User: The target is a hemerythrin-like domain-containing protein from a Rhodospirillaceae bacterium.

Target sequence: MNLIDALLGEHGAFNALFETVEEMGSIGGDLAKIESATAVLTAEVDSHAVLEEELLFPLLQPHLGTSPLIDEMLAEHNEIRMGLEWMEDARDINEAVKAAKDTVAVARRHFEKEENLVYAVAQQMLDDETLDQLGKDWAAARHVKIA

Starting binder sequence: SRLERYLEKIERIEKEFLEKDFDTIEEAEKALKEAYDELIDILAEADSDDLSDDDKEAVREAYNAAYNRQVLKAAKVYKKERKRLKKEEEKAAQ

This is the structural model for those sequences.
């Protein structure tokens, strides 16, 4: 399991969580469910971003010359974190749902850019041994066993 | 106990997900959503329940462990799908 496959698995989990968050305003708000979904999304998004920032981006940067790509990805991570903070700070259900939908939209566009550009660049620029080692680091961070 | 009931529910949901086979990413994501909707309901119940802080943390730890193992299975589906698509591209180029 290389790091890119692992990160795509996390994106698959986020797609499911995003759909759940997007539905909350439609099915009549249960505040406890909204709060739990928000806490889950916040924890998982931050944990995913930290792994990219610690494991992937430092190894990619030397291959990118003067490209602003990693700086752009970091700025997008911070935009998503700001949206998650807005969700936590929301004063009522309507604000929480709006914050959630806006944040999910930003996150979806960010993940598409990762899948279509950043991860493809990583597979081109980093050798298989490096990506496989990073996959082991991912598994250790997630407390899972890879075969 | 109430803690044991929450942990058993999380374990059941995870087992049901892990026993499924997925041919496509779409199938895996749909199954993830069904599992996560139930897991989030369990977290919301436990957080509202009259449990100790330690017991609430144990439920969250069990949720997180289940989440990470489900992510690993989804990652294997992505890996399999990526290999399949690469083979199809090589065939089309011939």
């Amino acid at each position: 399991m290389n790091l890119i496959d692992a990160l795509l698995g996390e994106h698959g989990a986020f797609n499911a969580l995003f759909e759940t968050v997007e539905e909350m305003g439609s099915i009549g708000g249960d505040l406890a469910k909204i709060e739990s979904a928000t806490a889950v999304l916040t924890a998982e998004v931050d944990s995913h971003a930290v792994l990219e920032e610690e494991l992937l981006f430092p190894l990619l940067q030397p291959h990118l010359g003067t490209s602003p790509l990693i700086d752009e990805m970091l700025a997008e991570h911070n935009e998503i974190r700001m949206g998650l903070e807005w969700m936590e700070d929301a004063r009522d259900i309507n604000e929480a749902v709006k914050a959630a939908k806006d944040t999910v939209a930003v996150a979806r566009r960010h993940f598409e850019k990762e899948e279509n550009l950043v991860y493809a660049v990583a597979q081109q620029m980093l050798d298989d041994e490096t990506l496989d080692q990073l996959g082991k680091d991912w598994a250790a961070a997630r407390h899972v066993k890879i075969a | 106990s109430r803690l044991e009931r929450y942990l058993e529910k999380i374990e059941r949901i995870e087992k049901e997900f892990l026993e499924k086979d997925f041919d496509t990413i779409e199938e895996a994501e749909k199954a993830l959503k069904e599992a996560y909707d139930e897991l989030i309901d369990i977290l919301a119940e436990a957080d509202s329940d009259d449990l100790s802080d330690d017991d609430k943390e144990a439920v969250r730890e069990a949720y997180n462990a289940a989440y990470n193992r489900q992510v690993l299975k989804a990652a294997k589906v992505y890996k399999k799908e990526r290999k399949r698509l690469k083979k199809e591209e090589e065939k089309a180029a011939q």

All structures and effects on binding here come from computation, not experiment.

Binder Y63 rests on target V40, Y78 on target L8 and G12, and K79 on target D5. Is predicted binding better or worse with Y63F/Y78H/K79E?

Advisor: Far worse, and no reliable binding pose emerges. The three effects cannot be separated, and the starting binder remains the current lead.

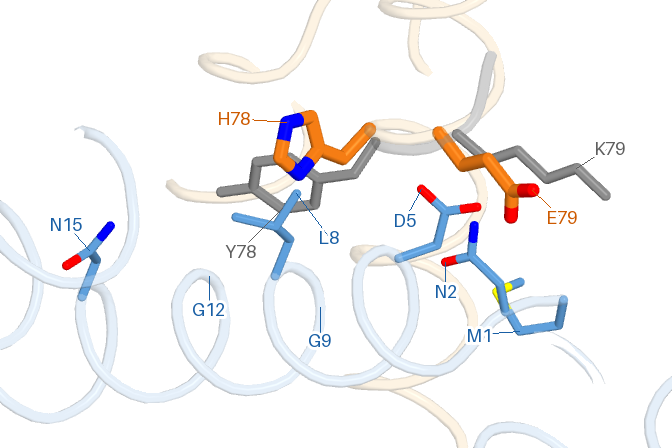
Y78H/K79E is overlaid on the earlier pose near target D5, L8 and G12, with old side chains gray, new ones orange and target residues blue. The close-ups each come from a single predicted structure, whose polar contacts are dashed; the text follows the consensus of the predictions, so the two can differ.

User: Binder N64 grazes target E44, Q70 has no stable partner, and Y78 meets target L8 and G12. Does N64E/Q70M/Y78H help or hurt?

Advisor: It hurts predicted binding badly, again leaving no dependable pose. Both candidates contain Y78H, but neither tests it alone.

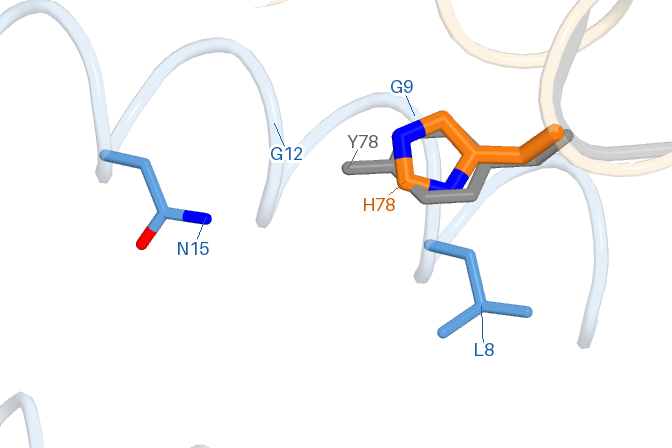
Y78H is overlaid on the earlier pose beside target L8 and G12.

User: Binder loop residue L51 has no lasting contact, while N64 grazes target E44 and K79 meets target D5. Would L51D/N64E/K79E tighten or loosen the modelled grip?

Advisor: Tighten it, the prediction says, so this becomes the current lead. Binder E79 hydrogen-bonds to the backbone of target M1, L72 reaches target M1 and I146, and K76 bonds to the backbone of target I146. Binder D51 stays unengaged. The gains may outweigh placing E64 and E79 near like charges, target E44 and D5.

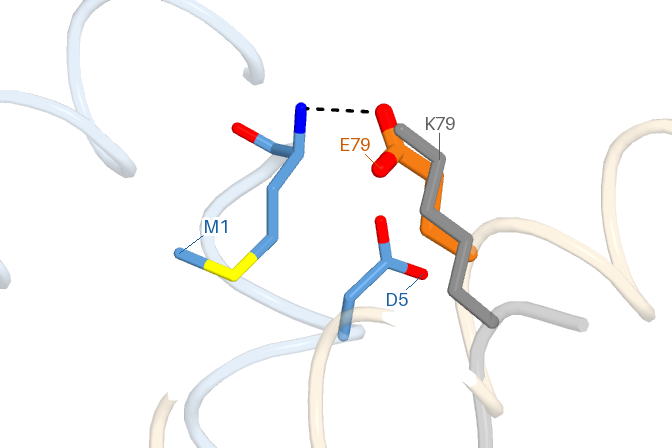
K79E is shown with target M1 and D5.

User: Binder I40 touches target V40, and K86 forms a salt bridge with target D128. Should I expect I40D/K86N to boost binding?

Advisor: No, expect a steep decline, with no trustworthy pose. Burying a charge on a nonpolar patch and removing a salt bridge could both contribute.

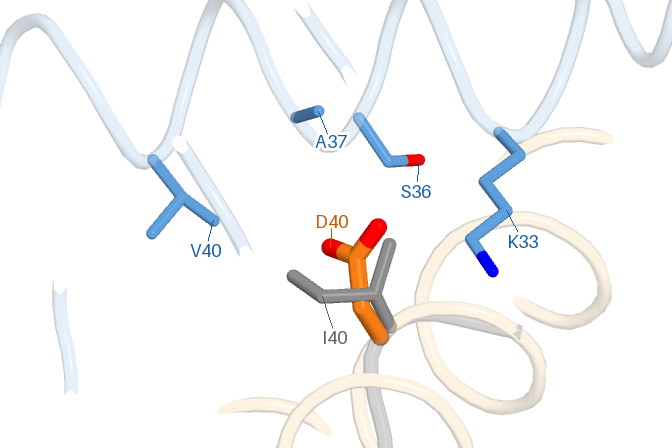
I40D is overlaid on the earlier pose near target A37 and V40.

User: Binder I40 meets target V40, and N68 hydrogen-bonds to the backbone of target R142. Is I40L/N68V predicted to be less sticky?

Advisor: Yes, less sticky in the model. L40 contacts target L17, T20, K33 and A37, and V68 lies against target R142 and V144. Valine's side chain cannot hydrogen-bond, which may explain the decline, and binder K76 also loses its bond to target I146.

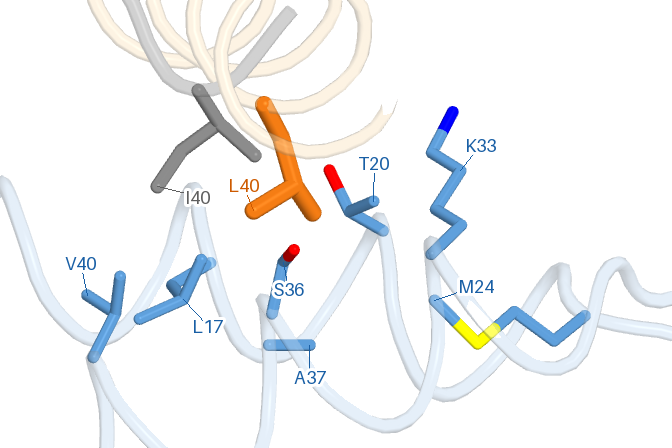
I40L is shown among target L17, T20, K33 and A37.

User: Binder E64 sits near target E44, and E79 contacts target M1 and D5. Does E64N/E79K leave predicted binding better or worse?

Advisor: Worse. N64 skims target E44, and K79 keeps target D5 but loses the bond to M1. Since binder D51 remains, the glutamates apparently contribute to the earlier gain, separately or together.

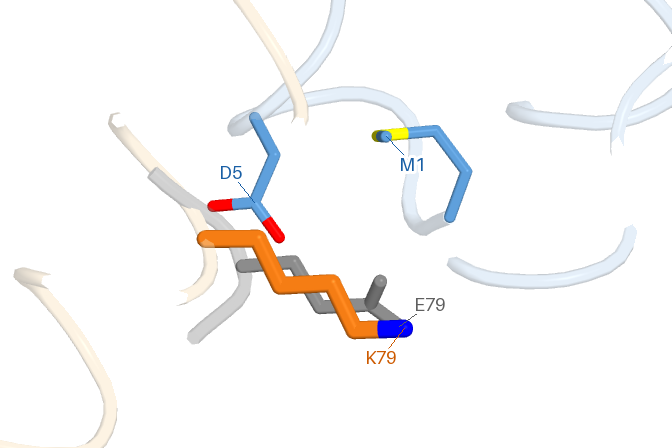
E79K is shown beside target M1 and D5.

User: Binder L32 covers target G12 and A13, and E79 bonds to target M1. Does L32Q/E79L help or hurt?

Advisor: It hurts predicted binding. Q32 only brushes target G12, A13 and A16, while L79 retains just target D5. Weaker nonpolar packing and the missing backbone bond are plausible causes.

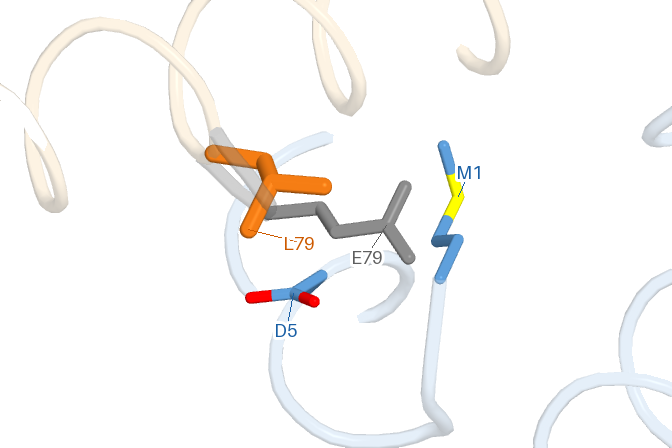
E79L is shown beside target M1 and D5.

User: Binder K33 lies against target N15 and A16, A75 against target M1, and Y78 against target D5, L8 and G9. Would K33S/A75R/Y78I tighten or loosen the modelled grip?

Advisor: Loosen it greatly, with no convincing pose predicted. Arginine may be too bulky for alanine's place, though the other substitutions could also matter.

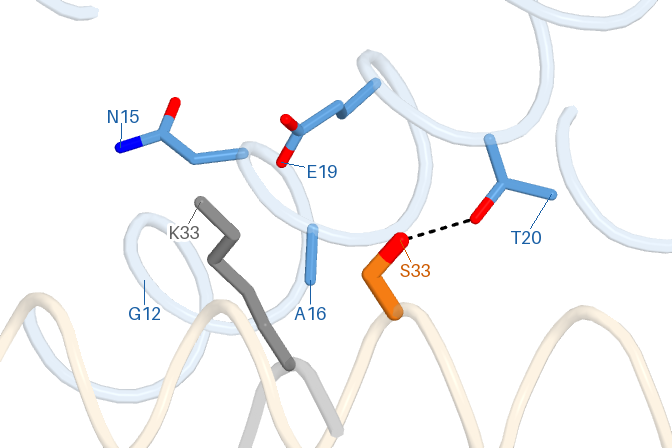
K33S is shown near target N15, A16 and E19.

User: Binder A44 touches target K33, and A75 touches target M1. Should I expect A44Y/A75I to boost binding?

Advisor: No, expect a large decline. Y44 meets target A32 and K33, and I75 reaches target M1, D5, A6, G9 and W138. However, binder V71 loses target G9 and W138, and K76 loses its bond to target I146. The extra bulk seems to displace neighboring contacts.

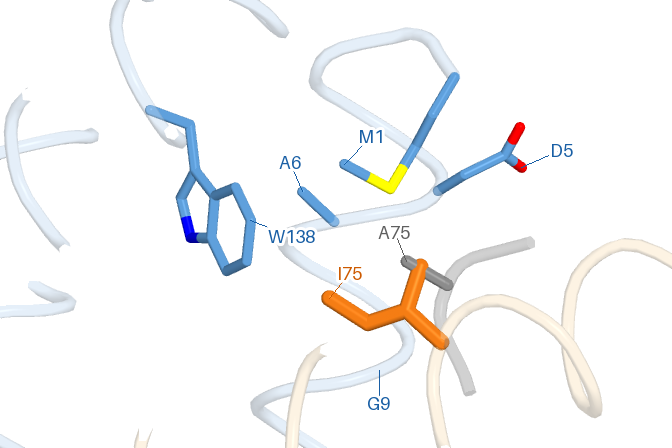
A75I is shown among target M1, G9 and W138.

User: Binder Y36 rests on target A16 and L17, A75 meets target M1, and R82 forms a salt bridge with target D5. Is Y36W/A75L/R82H predicted to be less sticky?

Advisor: Yes, much less, and the model cannot place it reliably. Crowding and loss of the salt bridge are both possible reasons.

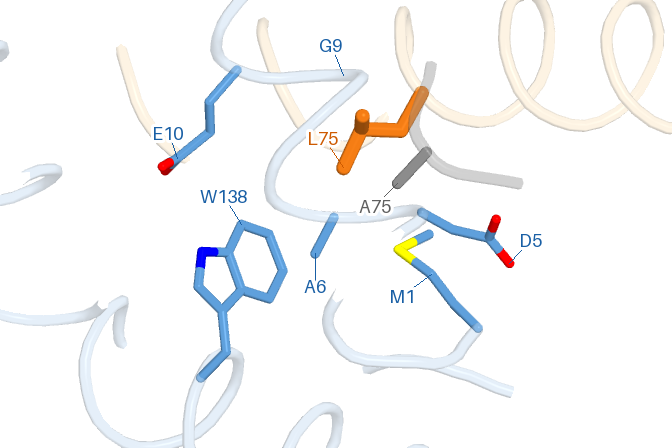
A75L is shown near target M1, D5 and W138.

User: Binder E64 is near target E44, R69 grazes target V144, and A75 meets target M1. Is predicted binding better or worse with E64N/R69K/A75P?

Advisor: Far worse, without a credible pose. Proline may distort the binder's third helix, although its effect is not isolated.

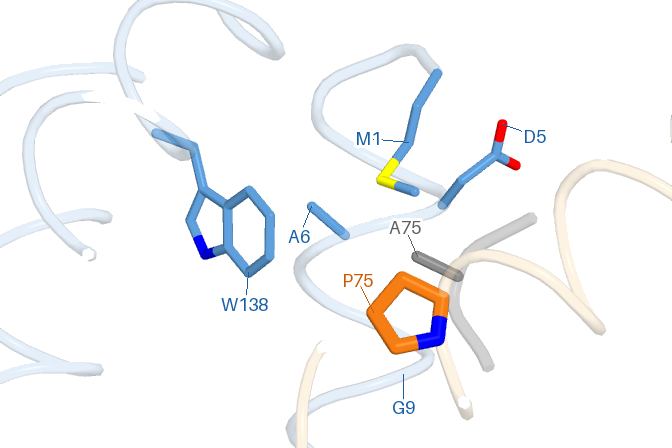
A75P is shown near target M1, A6 and G9.

User: Binder I40 contacts target V40, and Y67 contacts target A13. Does I40F/Y67F help or hurt?

Advisor: Neither: predicted binding is about equal, so the current lead stays. F40 spreads over target L17, T20, M24, K33, S36 and A37, and F67 meets target A13, F14 and E44. Binder Y36 loses target L17, so gains and losses may cancel.

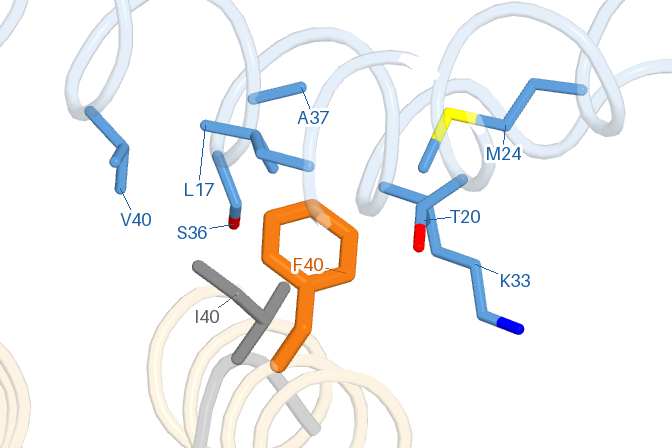
I40F is shown among target L17, M24 and A37.

User: Binder D41 forms a salt bridge with target K33, and Y78 covers target D5, L8 and G9. Would D41W/Y78L tighten or loosen the modelled grip?

Advisor: Loosen it sharply, leaving the predicted pose uncertain. Losing the charge pair, the ring's flat packing surface, or both may be responsible.

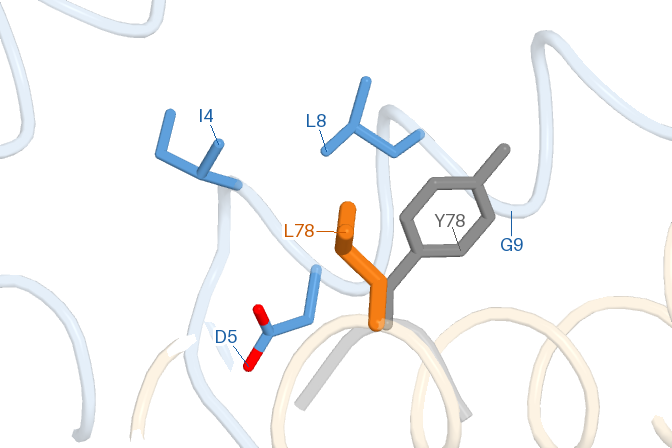
Y78L is overlaid on the earlier pose by target D5, L8 and G9.

User: Binder Y36 lies on target A16 and L17, while L43 skims target S36 and V40. Should I expect Y36E/L43N to boost binding?

Advisor: No, expect a severe drop and no dependable pose. These strongly polar replacements probably suit the largely nonpolar surface poorly.

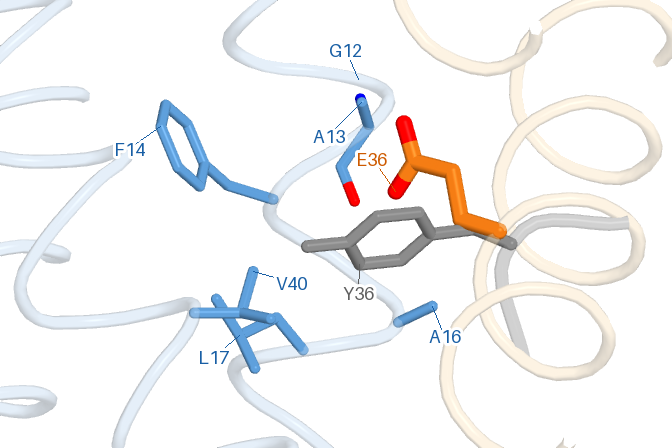
Y36E is overlaid on the earlier pose near target A13, A16 and L17.

User: Binder D37 lightly touches target A16 and T20, and S48 grazes target A32. Is D37Y/S48V predicted to be less sticky?

Advisor: No, about equally sticky in the model, and it is not kept. Y37 rests on target T20 and hydrogen-bonds to target E23, while V48 still only grazes target A32. The contacts do not explain why the new bond brings no gain.

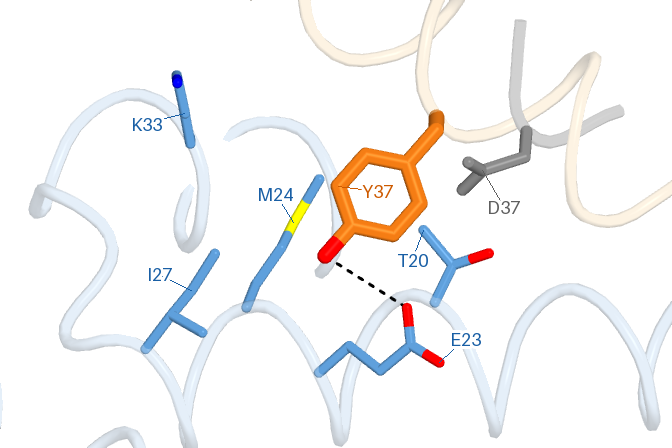
D37Y is shown with target T20 and E23.

User: Binder K33 meets target N15 and A16, and E79 bonds to target M1. Does K33L/E79N leave predicted binding better or worse?

Advisor: Far worse. L33 contacts target A16, E19 and T20, but N79 keeps only target D5, and binder K86 loses its salt bridge to target D128. Each replacement of E79 so far coincides with losing that bridge and the M1 bond, suggesting glutamate helps seat this end of the helix.

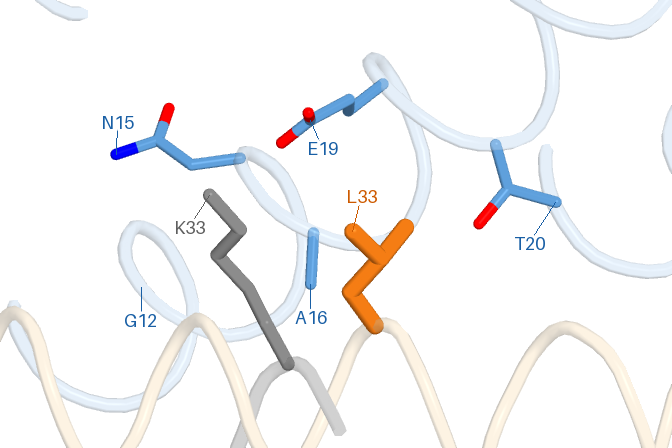
K33L is shown with target A16, E19 and T20.

User: Binder Y67 touches target A13, and Y78 touches target D5, L8 and G9. Does Y67F/Y78H help or hurt?

Advisor: It helps predicted binding and becomes the current lead. F67 meets target A13, L17 and E44, while H78 keeps target D5 and L8. Dropping the hydroxyl at binder position 67 may suit the nonpolar patch around target L17. Yet Y67F also appears in a neutral candidate and Y78H in much poorer ones, so context seems important and neither earns sole credit.

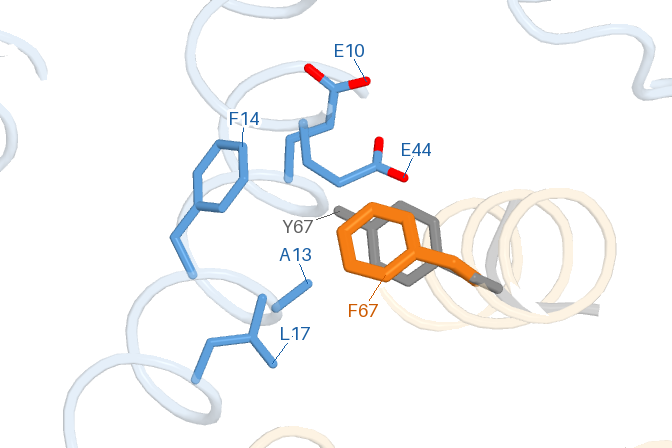
Y67F is shown among target A13, L17 and E44.

User: Binder Y36 now covers target A13 and L17, and A75 meets target M1. Would Y36A/A75K tighten or loosen the modelled grip?

Advisor: Loosen it, by prediction. A36 scarcely reaches target A16, L17 and T20. K75 contacts target M1, D5 and A6, but binder L72 and K76 both lose target I146. The missing ring and added bulk may each carry a cost.

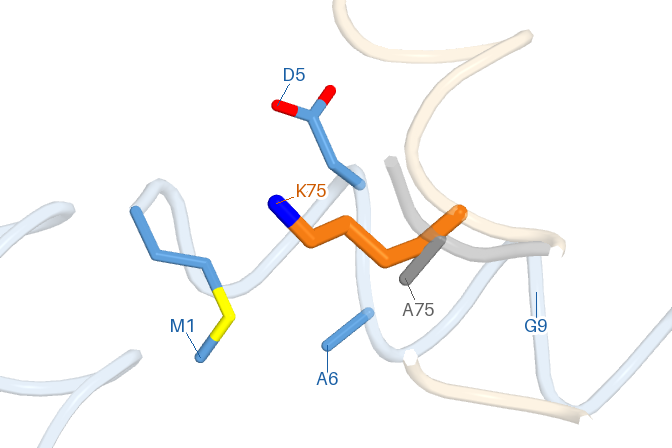
A75K is shown with target M1, D5 and A6.

User: Which design comes out best overall?

Advisor: The one carrying L51D/N64E/Y67F/Y78H/K79E, which has a confidently modelled interface and is predicted to bind far better than the start.

Final sequence: SRLERYLEKIERIEKEFLEKDFDTIEEAEKALKEAYDELIDILAEADSDDDSDDDKEAVREAYEAAFNRQVLKAAKVHEKERKRLKKEEEKAAQ

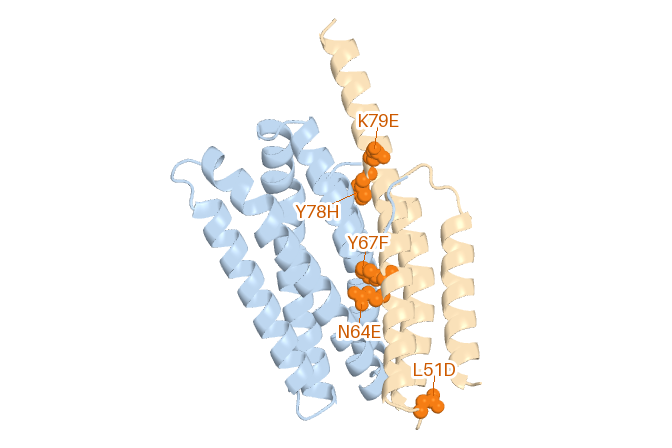
The final complex shows the target in pale blue and the binder in pale orange, with side chains that differ from the start as orange spheres.

User: What does this target want from a binder?

Advisor: The predictions favor a nonpolar face across the binder's second and third helices, though every candidate combines substitutions, so individual preferences are inferred. Binder L32, Y36 and F67 cover the patch around target A13 and L17, I40 and Y63 meet target V40, and V71 and L72 lie against target W138. Binder position 40 tolerates phenylalanine alongside Y67F, position 78 does best with histidine or tyrosine, and position 75 with a small alanine.

Around that face, the predictions favor salt bridges from binder D41, R82 and K86 to target K33, D5 and D128, respectively. They also favor hydrogen bonds from binder N68, K76 and E79 to the target backbone at R142, I146 and M1.

They disfavor acidic residues at binder positions 36 and 40, bulk or proline at 75, and extra packing gained at the expense of those backbone bonds.